Designing a minibinder for a Bacillus DUF2513 protein

The target is a DUF2513 domain-containing protein from Bacillus, possibly just one domain of the full protein.

Target sequence: MDIIRKILIKLEEDESPAHWKSLNIEGVDDTLVSYHIKILYEAGMIEGKDKQLDQYFWWEARNLTNQGHDLLDSLRNDTVYKKMKQHLGEKISQVPLSEILNLGTKLTNQWLTNIFG

The starting binder is a helical miniprotein of 65 residues: MSYPADSERGIRAAKRVFRDPRGIRENAERFLREHPDDPETRAAVRYLYRLYLRHPRLIERLLAQ

This is the structural model for those sequences.
């Protein structure tokens, strides 16, 4: 989850959203970054591209989709993020990203109701 | 150091920007222009404005109560 959050932040901050780019995350192996790009692409959260050459597993990313922006909006709210971790607990690695997005959207809407209510 | 989007002080300031629903964009722009040195409140105003752009009917309904 933290790696996913960092990837989404990097793509949102990127000034070249039309270009395919390699991502580097401090302290995270490049293969693991590529694996998360692949998962995010398959879940519809980002545009991603398989750039594998021979045995070298490598993925590039381009931009967040609308769903990717919604996911990031939930992950950057510390109240929502803490509640997501409480609901998911030890199952967080077993839950599809689409269900994580749905939970995050629900919790963000509840949070909005609370701050304006 | 980045500030959480939902800090208590930040959200209090951001709610004042949303008090008049007829001028949300103009009020947010004015707030950011007038507070260049307050990253905590700027982060909250930007975050809430982004949520407004993505979910305008929900936020407008909440402001109307």
């Amino acid at each position: 989850m933290d790696i996913i959050r960092k990837i989404l932040i990097k793509l949102e901050e990127d000034e070249s959203p039309a270009h395919w780019k390699s991502l580097n995350i401090e302290g995270v192996d490049d293969t693991l970054v590529s694996y998360h790009i692949k998962i995010l692409y398959e879940a519809g959260m980002i545009e991603g591209k398989d750039k594998q050459l021979d045995q070298y597993f490598w993925w590039e990313a381009r931009n967040l989709t609308n769903q990717g922006h919604d996911l990031l909006d939930s992950l950057r709210n510390d109240t929502v993020y803490k509640k997501m971790k409480q609901h998911l607990g030890e199952k967080i690695s077993q839950v599809p990203l689409s269900e994580i997005l749905n939970l995050g959207t629900k919790l963000t809407n509840q949070w909005l109701t609370n701050i304006f209510g | 150091m980045s500030y959480p989007a939902d800090s208590e002080r930040g959200i209090r300031a951001a709610k004042r920007v949303f008090r008049d629903p007829r001028g949300i964009r103009e009020n947010a722009e004015r707030f950011l222009r007038e507070h260049p040195d307050d990253p905590e409140t700027r982060a909250a105003v930007r975050y809430l404005y982004r949520l407004y752009l993505r979910h305008p009917r929900l936020i407008e309904r909440l402001l109307a109560q």

The site is mostly helical. It includes the target's Glu12, a polar stretch from Asn66 to Thr79, and a C-terminal helix carrying the nonpolar Trp111, Leu112, Ile115 and Phe116. All structures and binding outcomes here are computed, and none is measured. Each design is made from, and compared with, the best so far, called the template. Changes are always in the binder.

Design 1. Changing Asp6 to Ala would impair recognition of the target. True or false? Result: True, predicted recognition is impaired, and no reliable pose emerges. In the template, this loop aspartate touches the target's Asn77, Asp78 and Trp111, and hydrogen-bonds to Thr79 and the backbone of Asp78 and Thr79. Alanine has no carboxylate to accept such bonds, which probably outweighs any relief from the like charge of Asp78.

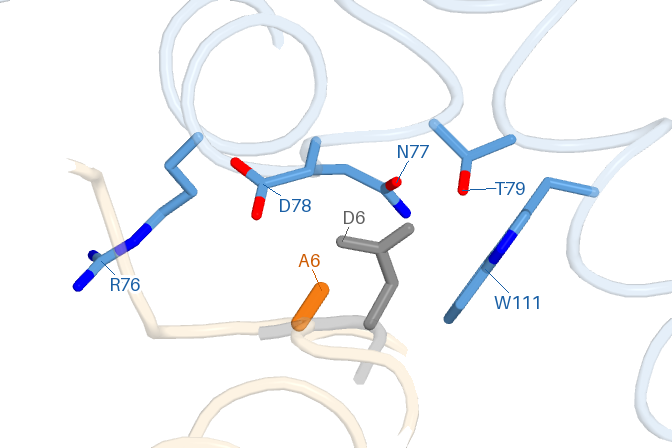
Asp6 to Ala near the target's Asn77, Asp78, Thr79 and Trp111, with the old side chain gray, the new one orange and target residues blue. These views use one predicted model apiece and draw its polar contacts as dashes; the discussion ignores those that don't recur across predictions.

Design 2. In which direction do Leu51 to Arg and Leu62 to Glu together push binding? Result: Sharply downward in the prediction, with no dependable pose. Leu51, in helix 3, lies against the target's Asp73, Thr108 and Leu112, while Leu62, in helix 4, meets Leu112, Thr113 and Phe116. Burying charges around Leu112 is probably costly, but the blame cannot be divided between the changes.

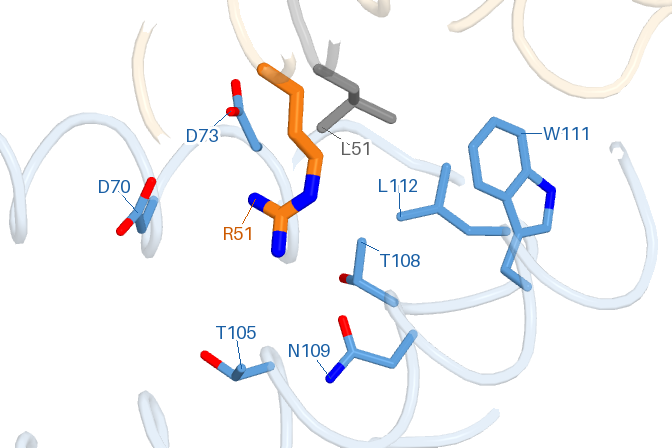
Leu51 to Arg, with the target's Asp73, Thr108 and Leu112.

Design 3. Is Ala5 to Val affinity-enhancing, affinity-reducing or neutral? Result: Affinity-enhancing, as modelled. Alanine only grazes the target's Arg76, whereas valine rests against both Arg76 and Asn77, so the extra nonpolar bulk seems to fill space beside the loop. The binder's His55 also gains a hydrogen bond to the target's Asp70, although Asp6 and Leu48 give up some contact. This design becomes the template.

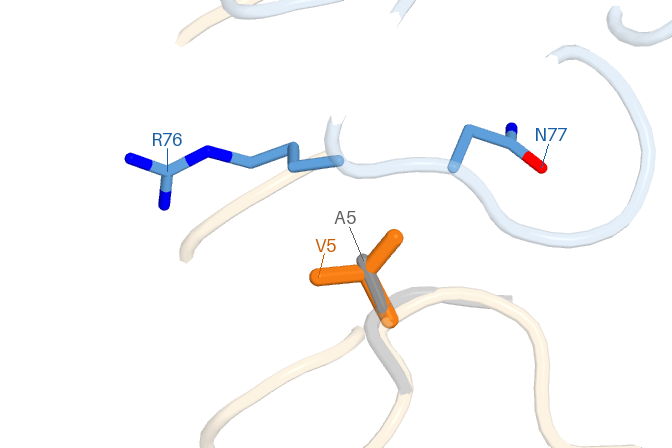
Ala5 to Val, with the target's Arg76 and Asn77.

Design 4. Suppose Ile11 to Arg is swapped in. Is that an upgrade for binding? Result: No, a predicted downgrade. Arginine touches the same target residues from helix 1 as isoleucine does, Trp111 and Ile115, but the binder's Leu48 loses Ile115. A flexible, charged side chain is presumably a poorer partner for this greasy surface than a compact, branched one.

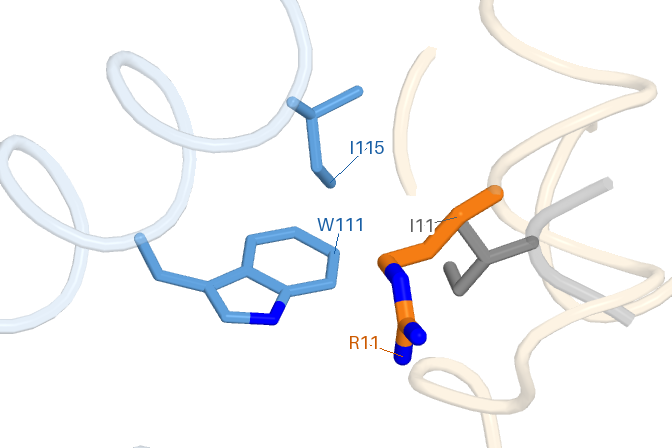
Ile11 to Arg, with the target's Trp111 and Ile115.

Design 5. Is binding preserved with Asp6 to Gly? Result: No, computed binding is greatly reduced. Glycine merely brushes the target's Thr79, losing aspartate's hydrogen bonds there and its contact with Trp111. The binder's Val5 also leaves Arg76, and its Arg50 loses a salt bridge to Glu12. Like alanine, glycine removes the carboxylate, and its flexibility may loosen the loop further.

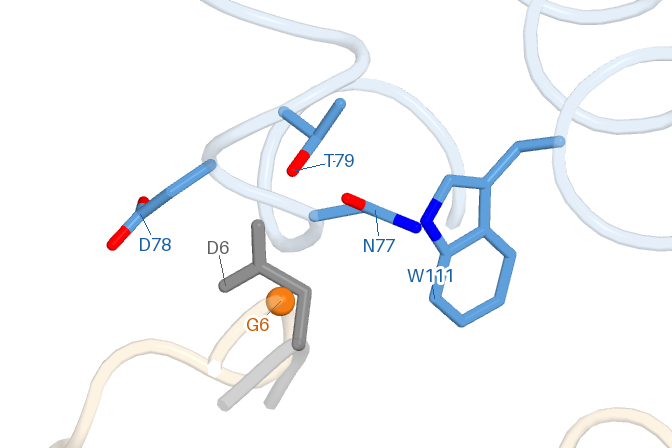
Asp6 to Gly, with the target's Asn77, Asp78, Thr79 and Trp111.

Design 6. Changing Leu48 to Ala would weaken recognition of the target. True or false? Result: True, recognition is expected to weaken. Leucine reaches from helix 3 to the target's Trp111 and Ile115, while alanine makes no lasting contact with the target. The shorter side chain probably leaves a gap in the nonpolar interface.

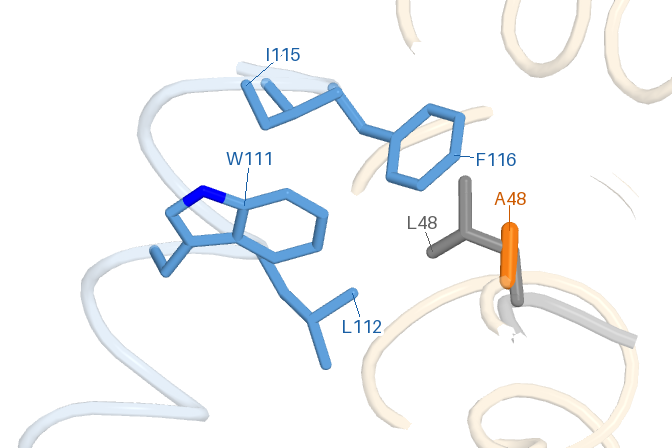
Leu48 to Ala, with the target's Trp111, Leu112, Ile115 and Phe116.

Design 7. Which way does Leu48 to Arg move binding? Result: Steeply downward in the model, which finds no trustworthy pose. Arginine is long enough to reach the target's Trp111 and Ile115, but would bring a charge into leucine's oily pocket. Taken with the alanine variant, this suggests that the position needs both bulk and nonpolar character.

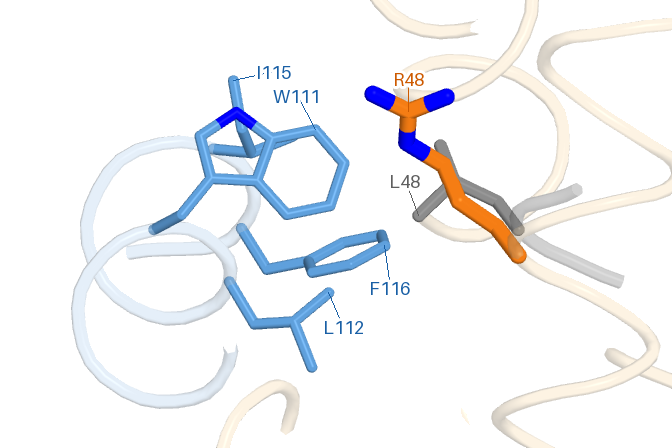
Leu48 to Arg, with the target's Trp111, Leu112, Ile115 and Phe116.

Design 8. Does Phe18 to Glu count as affinity-enhancing, affinity-reducing or neutral? Result: Strongly affinity-reducing by prediction, and the binder's placement becomes uncertain. Phe18, in helix 1, lies against the target's Phe116. Glutamate replaces that aromatic pairing with a carboxylate that prefers water, a likely reason for the loss.

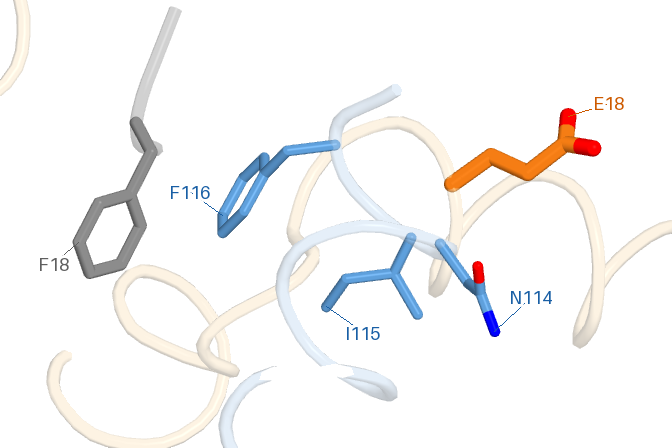
Phe18 to Glu, laid onto the template's pose, with the target's Ile115 and Phe116.

Design 9. Would swapping in Lys15 to Leu be an upgrade? Result: No, a large predicted downgrade, without a convincing pose. Lysine, in helix 1, touches the target's Phe116 and hydrogen-bonds to the backbone of Ile115. Leucine offers nonpolar surface but cannot donate that bond, which suggests that a polar tip matters even beside this greasy patch.

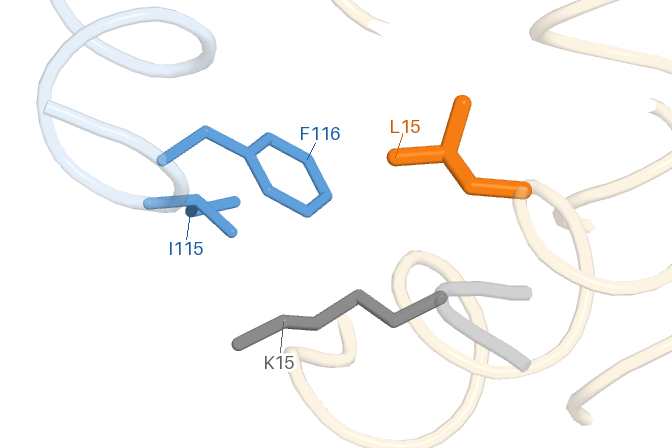
Lys15 to Leu, with the target's Ile115 and Phe116.

Design 10. Does binding hold up with Ile59 to Ala? Result: No, modelled binding falls a long way. Isoleucine, in helix 4, sits against the target's Leu112, and alanine keeps no steady hold on the target. The binder's Leu62 also loses Phe116, and its His55 loses the bond to Asp70, so Ile59 may help seat this whole region.

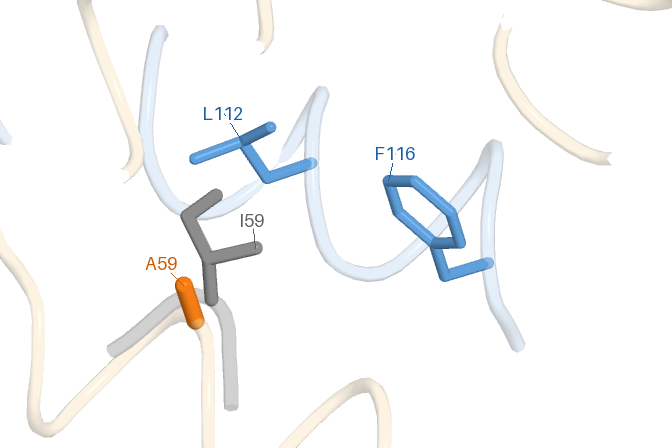
Ile59 to Ala, with the target's Leu112 and Phe116.

Design 11. Changing Phe18 to Arg would impair recognition. True or false? Result: True, predicted recognition is severely impaired, and the pose is unresolved. Arginine, like glutamate, takes away the ring that meets the target's Phe116. Since either charge fares badly, the loss of a nonpolar aromatic side chain is the likelier cause than the sign of the charge.

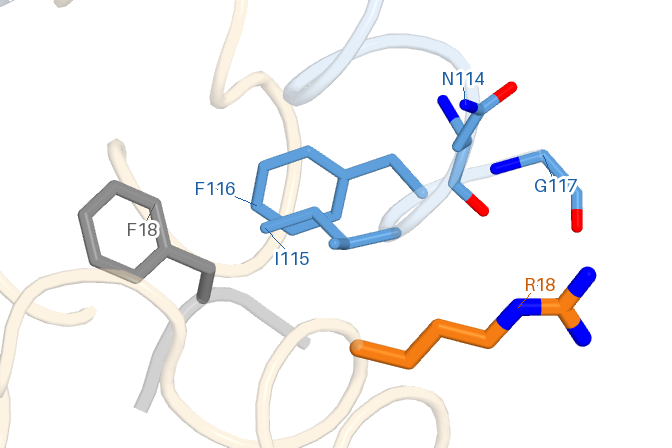
Phe18 to Arg, laid onto the template's pose, with the target's Ile115, Phe116 and Gly117.

Design 12. In which direction do Ile11 to Trp and Tyr47 to Leu together push binding? Result: Far downward, as computed, with no reliable placement. Tyr47, in helix 3, touches the target's Asp73, Arg76, Asn77 and Trp111, and hydrogen-bonds to Asn77 and the Asp73 backbone. Leucine lacks its ring and hydroxyl, while tryptophan may crowd Ile11's place beside Trp111 and Ile115. Either change could be responsible.

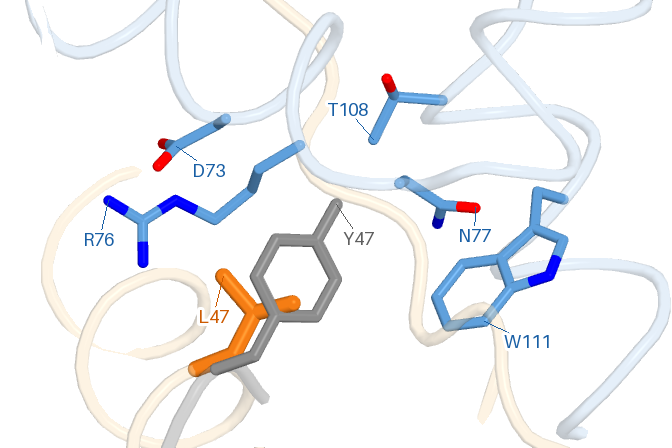
Tyr47 to Leu, laid onto the template's pose, with the target's Asp73, Arg76, Asn77 and Trp111.

Design 13. Is the pair Asp6 to Glu and Ile59 to Gln affinity-enhancing, affinity-reducing or neutral? Result: Heavily affinity-reducing in the prediction. Glutamate touches the target's Asn77, Asp78 and Trp111, but loses the hydrogen bonds to Thr79 while staying near the like charge of Asp78. Glutamine gives up isoleucine's contact with Leu112, and the binder's Arg54 loses its salt bridge to Asp73. Both changes plausibly hurt, though neither is tested alone.

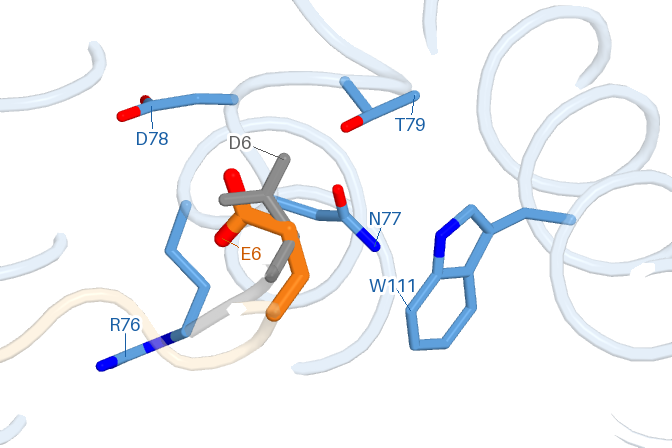
Asp6 to Glu, with the target's Asn77, Asp78, Thr79 and Trp111.

Design 14. Suppose Leu63 to Tyr is swapped in. Is that an upgrade? Result: No, the model gives a downgrade. Leucine, late in helix 4, touches the target's Phe116. Tyrosine might seem a natural partner for that ring, yet it forms no consistent target contact, and the binder's Leu62 loses Thr113. The larger, more rigid side chain may not fit leucine's space.

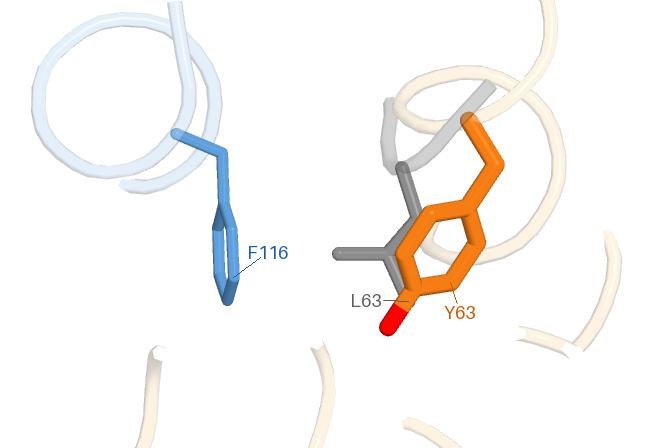
Leu63 to Tyr, with the target's Phe116.

Design 15. Is binding preserved with Tyr47 to Val? Result: No, it is predicted to drop sharply, and no credible pose is found. Valine is too short to span the target's Asp73, Arg76, Asn77 and Trp111, and has no hydroxyl for hydrogen bonding. This single change shows that the design depends on Tyr47, though it does not separate the ring's role from the hydroxyl's.

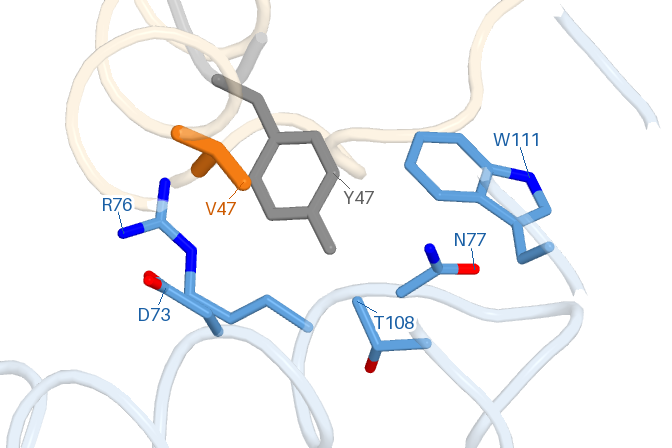
Tyr47 to Val, with the target's Asp73, Arg76, Asn77 and Trp111.

Design 16. Changing Leu63 to Arg would harm recognition. True or false? Result: True, computed recognition suffers. Like tyrosine, arginine loses leucine's contact with the target's Phe116 and finds no stable substitute. Both replacements are longer and more polar, so a medium-sized aliphatic side chain appears to suit this spot.

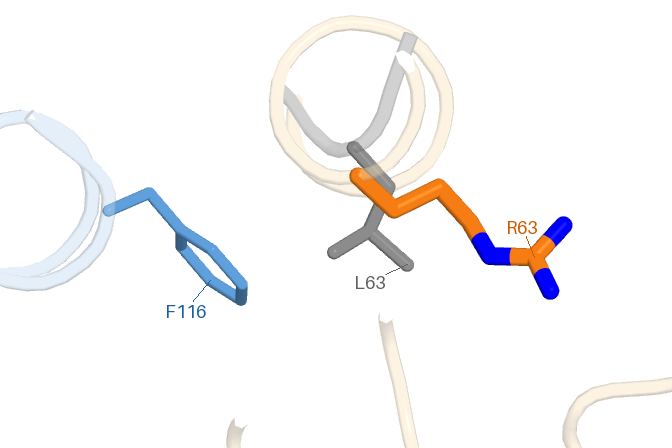
Leu63 to Arg, with the target's Phe116.

Design 17. Which way does Leu62 to Ala move binding? Result: Upward, in the prediction. Alanine still touches the target's Leu112 and Phe116, though it no longer reaches Thr113. Elsewhere, the binder's His55 settles against Asp70 and its Leu51 leaves Asp73. The contacts do not clearly explain the gain, but alanine favors helices and may ease crowding while staying nonpolar. This design becomes the template.

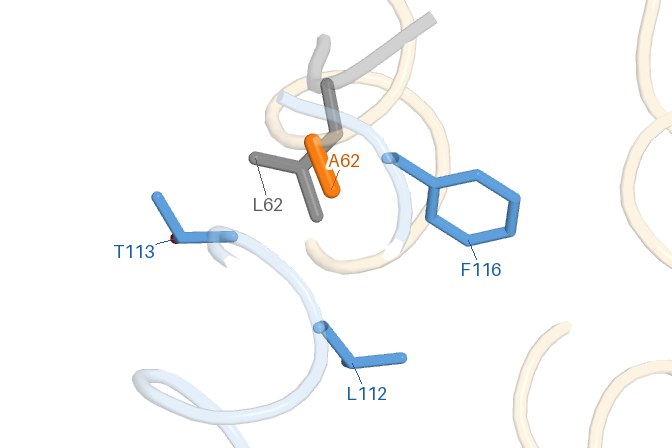
Leu62 to Ala, with the target's Leu112, Thr113 and Phe116.

Design 18. Is the pair Val5 to Pro and Leu58 to Met affinity-enhancing, affinity-reducing or neutral? Result: Affinity-enhancing, as predicted. Proline keeps valine's contacts with the target's Arg76 and Asn77, and methionine, in helix 4, keeps leucine's with Asn109 and Leu112. The binder's Pro4 now meets Asp78, and Asp6 regains Asn77 and its bond to the Asp78 backbone, while Leu48 loses Ile115. Proline may stiffen the loop and methionine may fit more pliably, but neither can be credited alone. Both changes are carried forward.

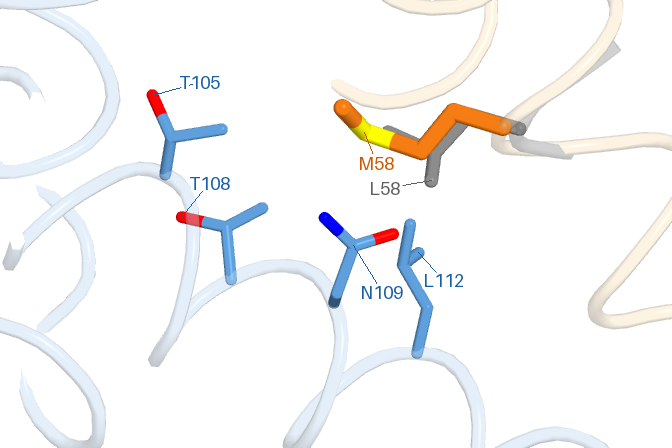
Leu58 to Met, with the target's Asn109 and Leu112.

Design 18 is the best overall, with a confidently modelled interface and predicted binding far better than at the start. It differs from the starting binder by Ala5 to Pro, Leu58 to Met and Leu62 to Ala.

Final sequence: MSYPPDSERGIRAAKRVFRDPRGIRENAERFLREHPDDPETRAAVRYLYRLYLRHPRMIERALAQ

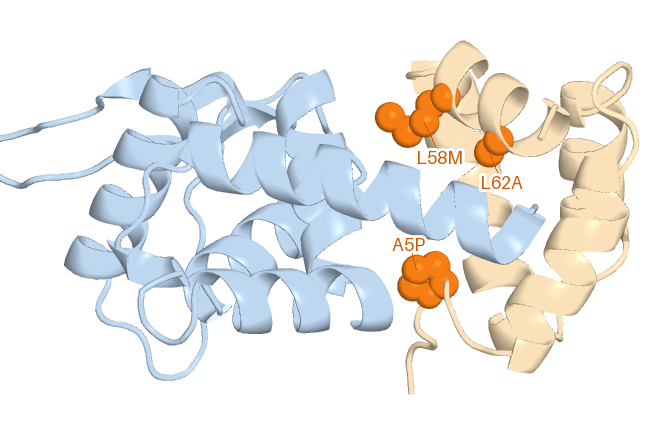
The final complex, with the target pale blue, the binder pale orange and the side chains that differ from the start as orange spheres.

What does this target want from a binder? The predictions favor nonpolar cover for its C-terminal helix: the binder's Ile11 and Leu48 at Trp111, Ile59 at Leu112, and Phe18 and Leu63 at Phe116. Leu51 and Met58 also meet Leu112, though neither position is tested alone. At position 62, a small alanine is favored over leucine.

The predictions also favor well-placed hydrogen bonds, from the binder's Asp6 to the target's Asp78 backbone and Thr79, from Lys15 to the Ile115 backbone, and from Tyr47 to Asn77 and the Asp73 backbone. Valine or proline at position 5 supplies contact with Arg76 and Asn77. Further polar links, untested by any direct change, join the binder's Arg50 to Glu12, Arg54 to Asp70 and Asp73, and His55 to Asp70.

The changes to avoid, on these predictions, are charges at binder positions 11, 18, 48 and 63, a tyrosine at 63, shrinking Leu48 or Ile59 to alanine, and stripping the hydrogen-bonding groups from Asp6, Lys15 or Tyr47.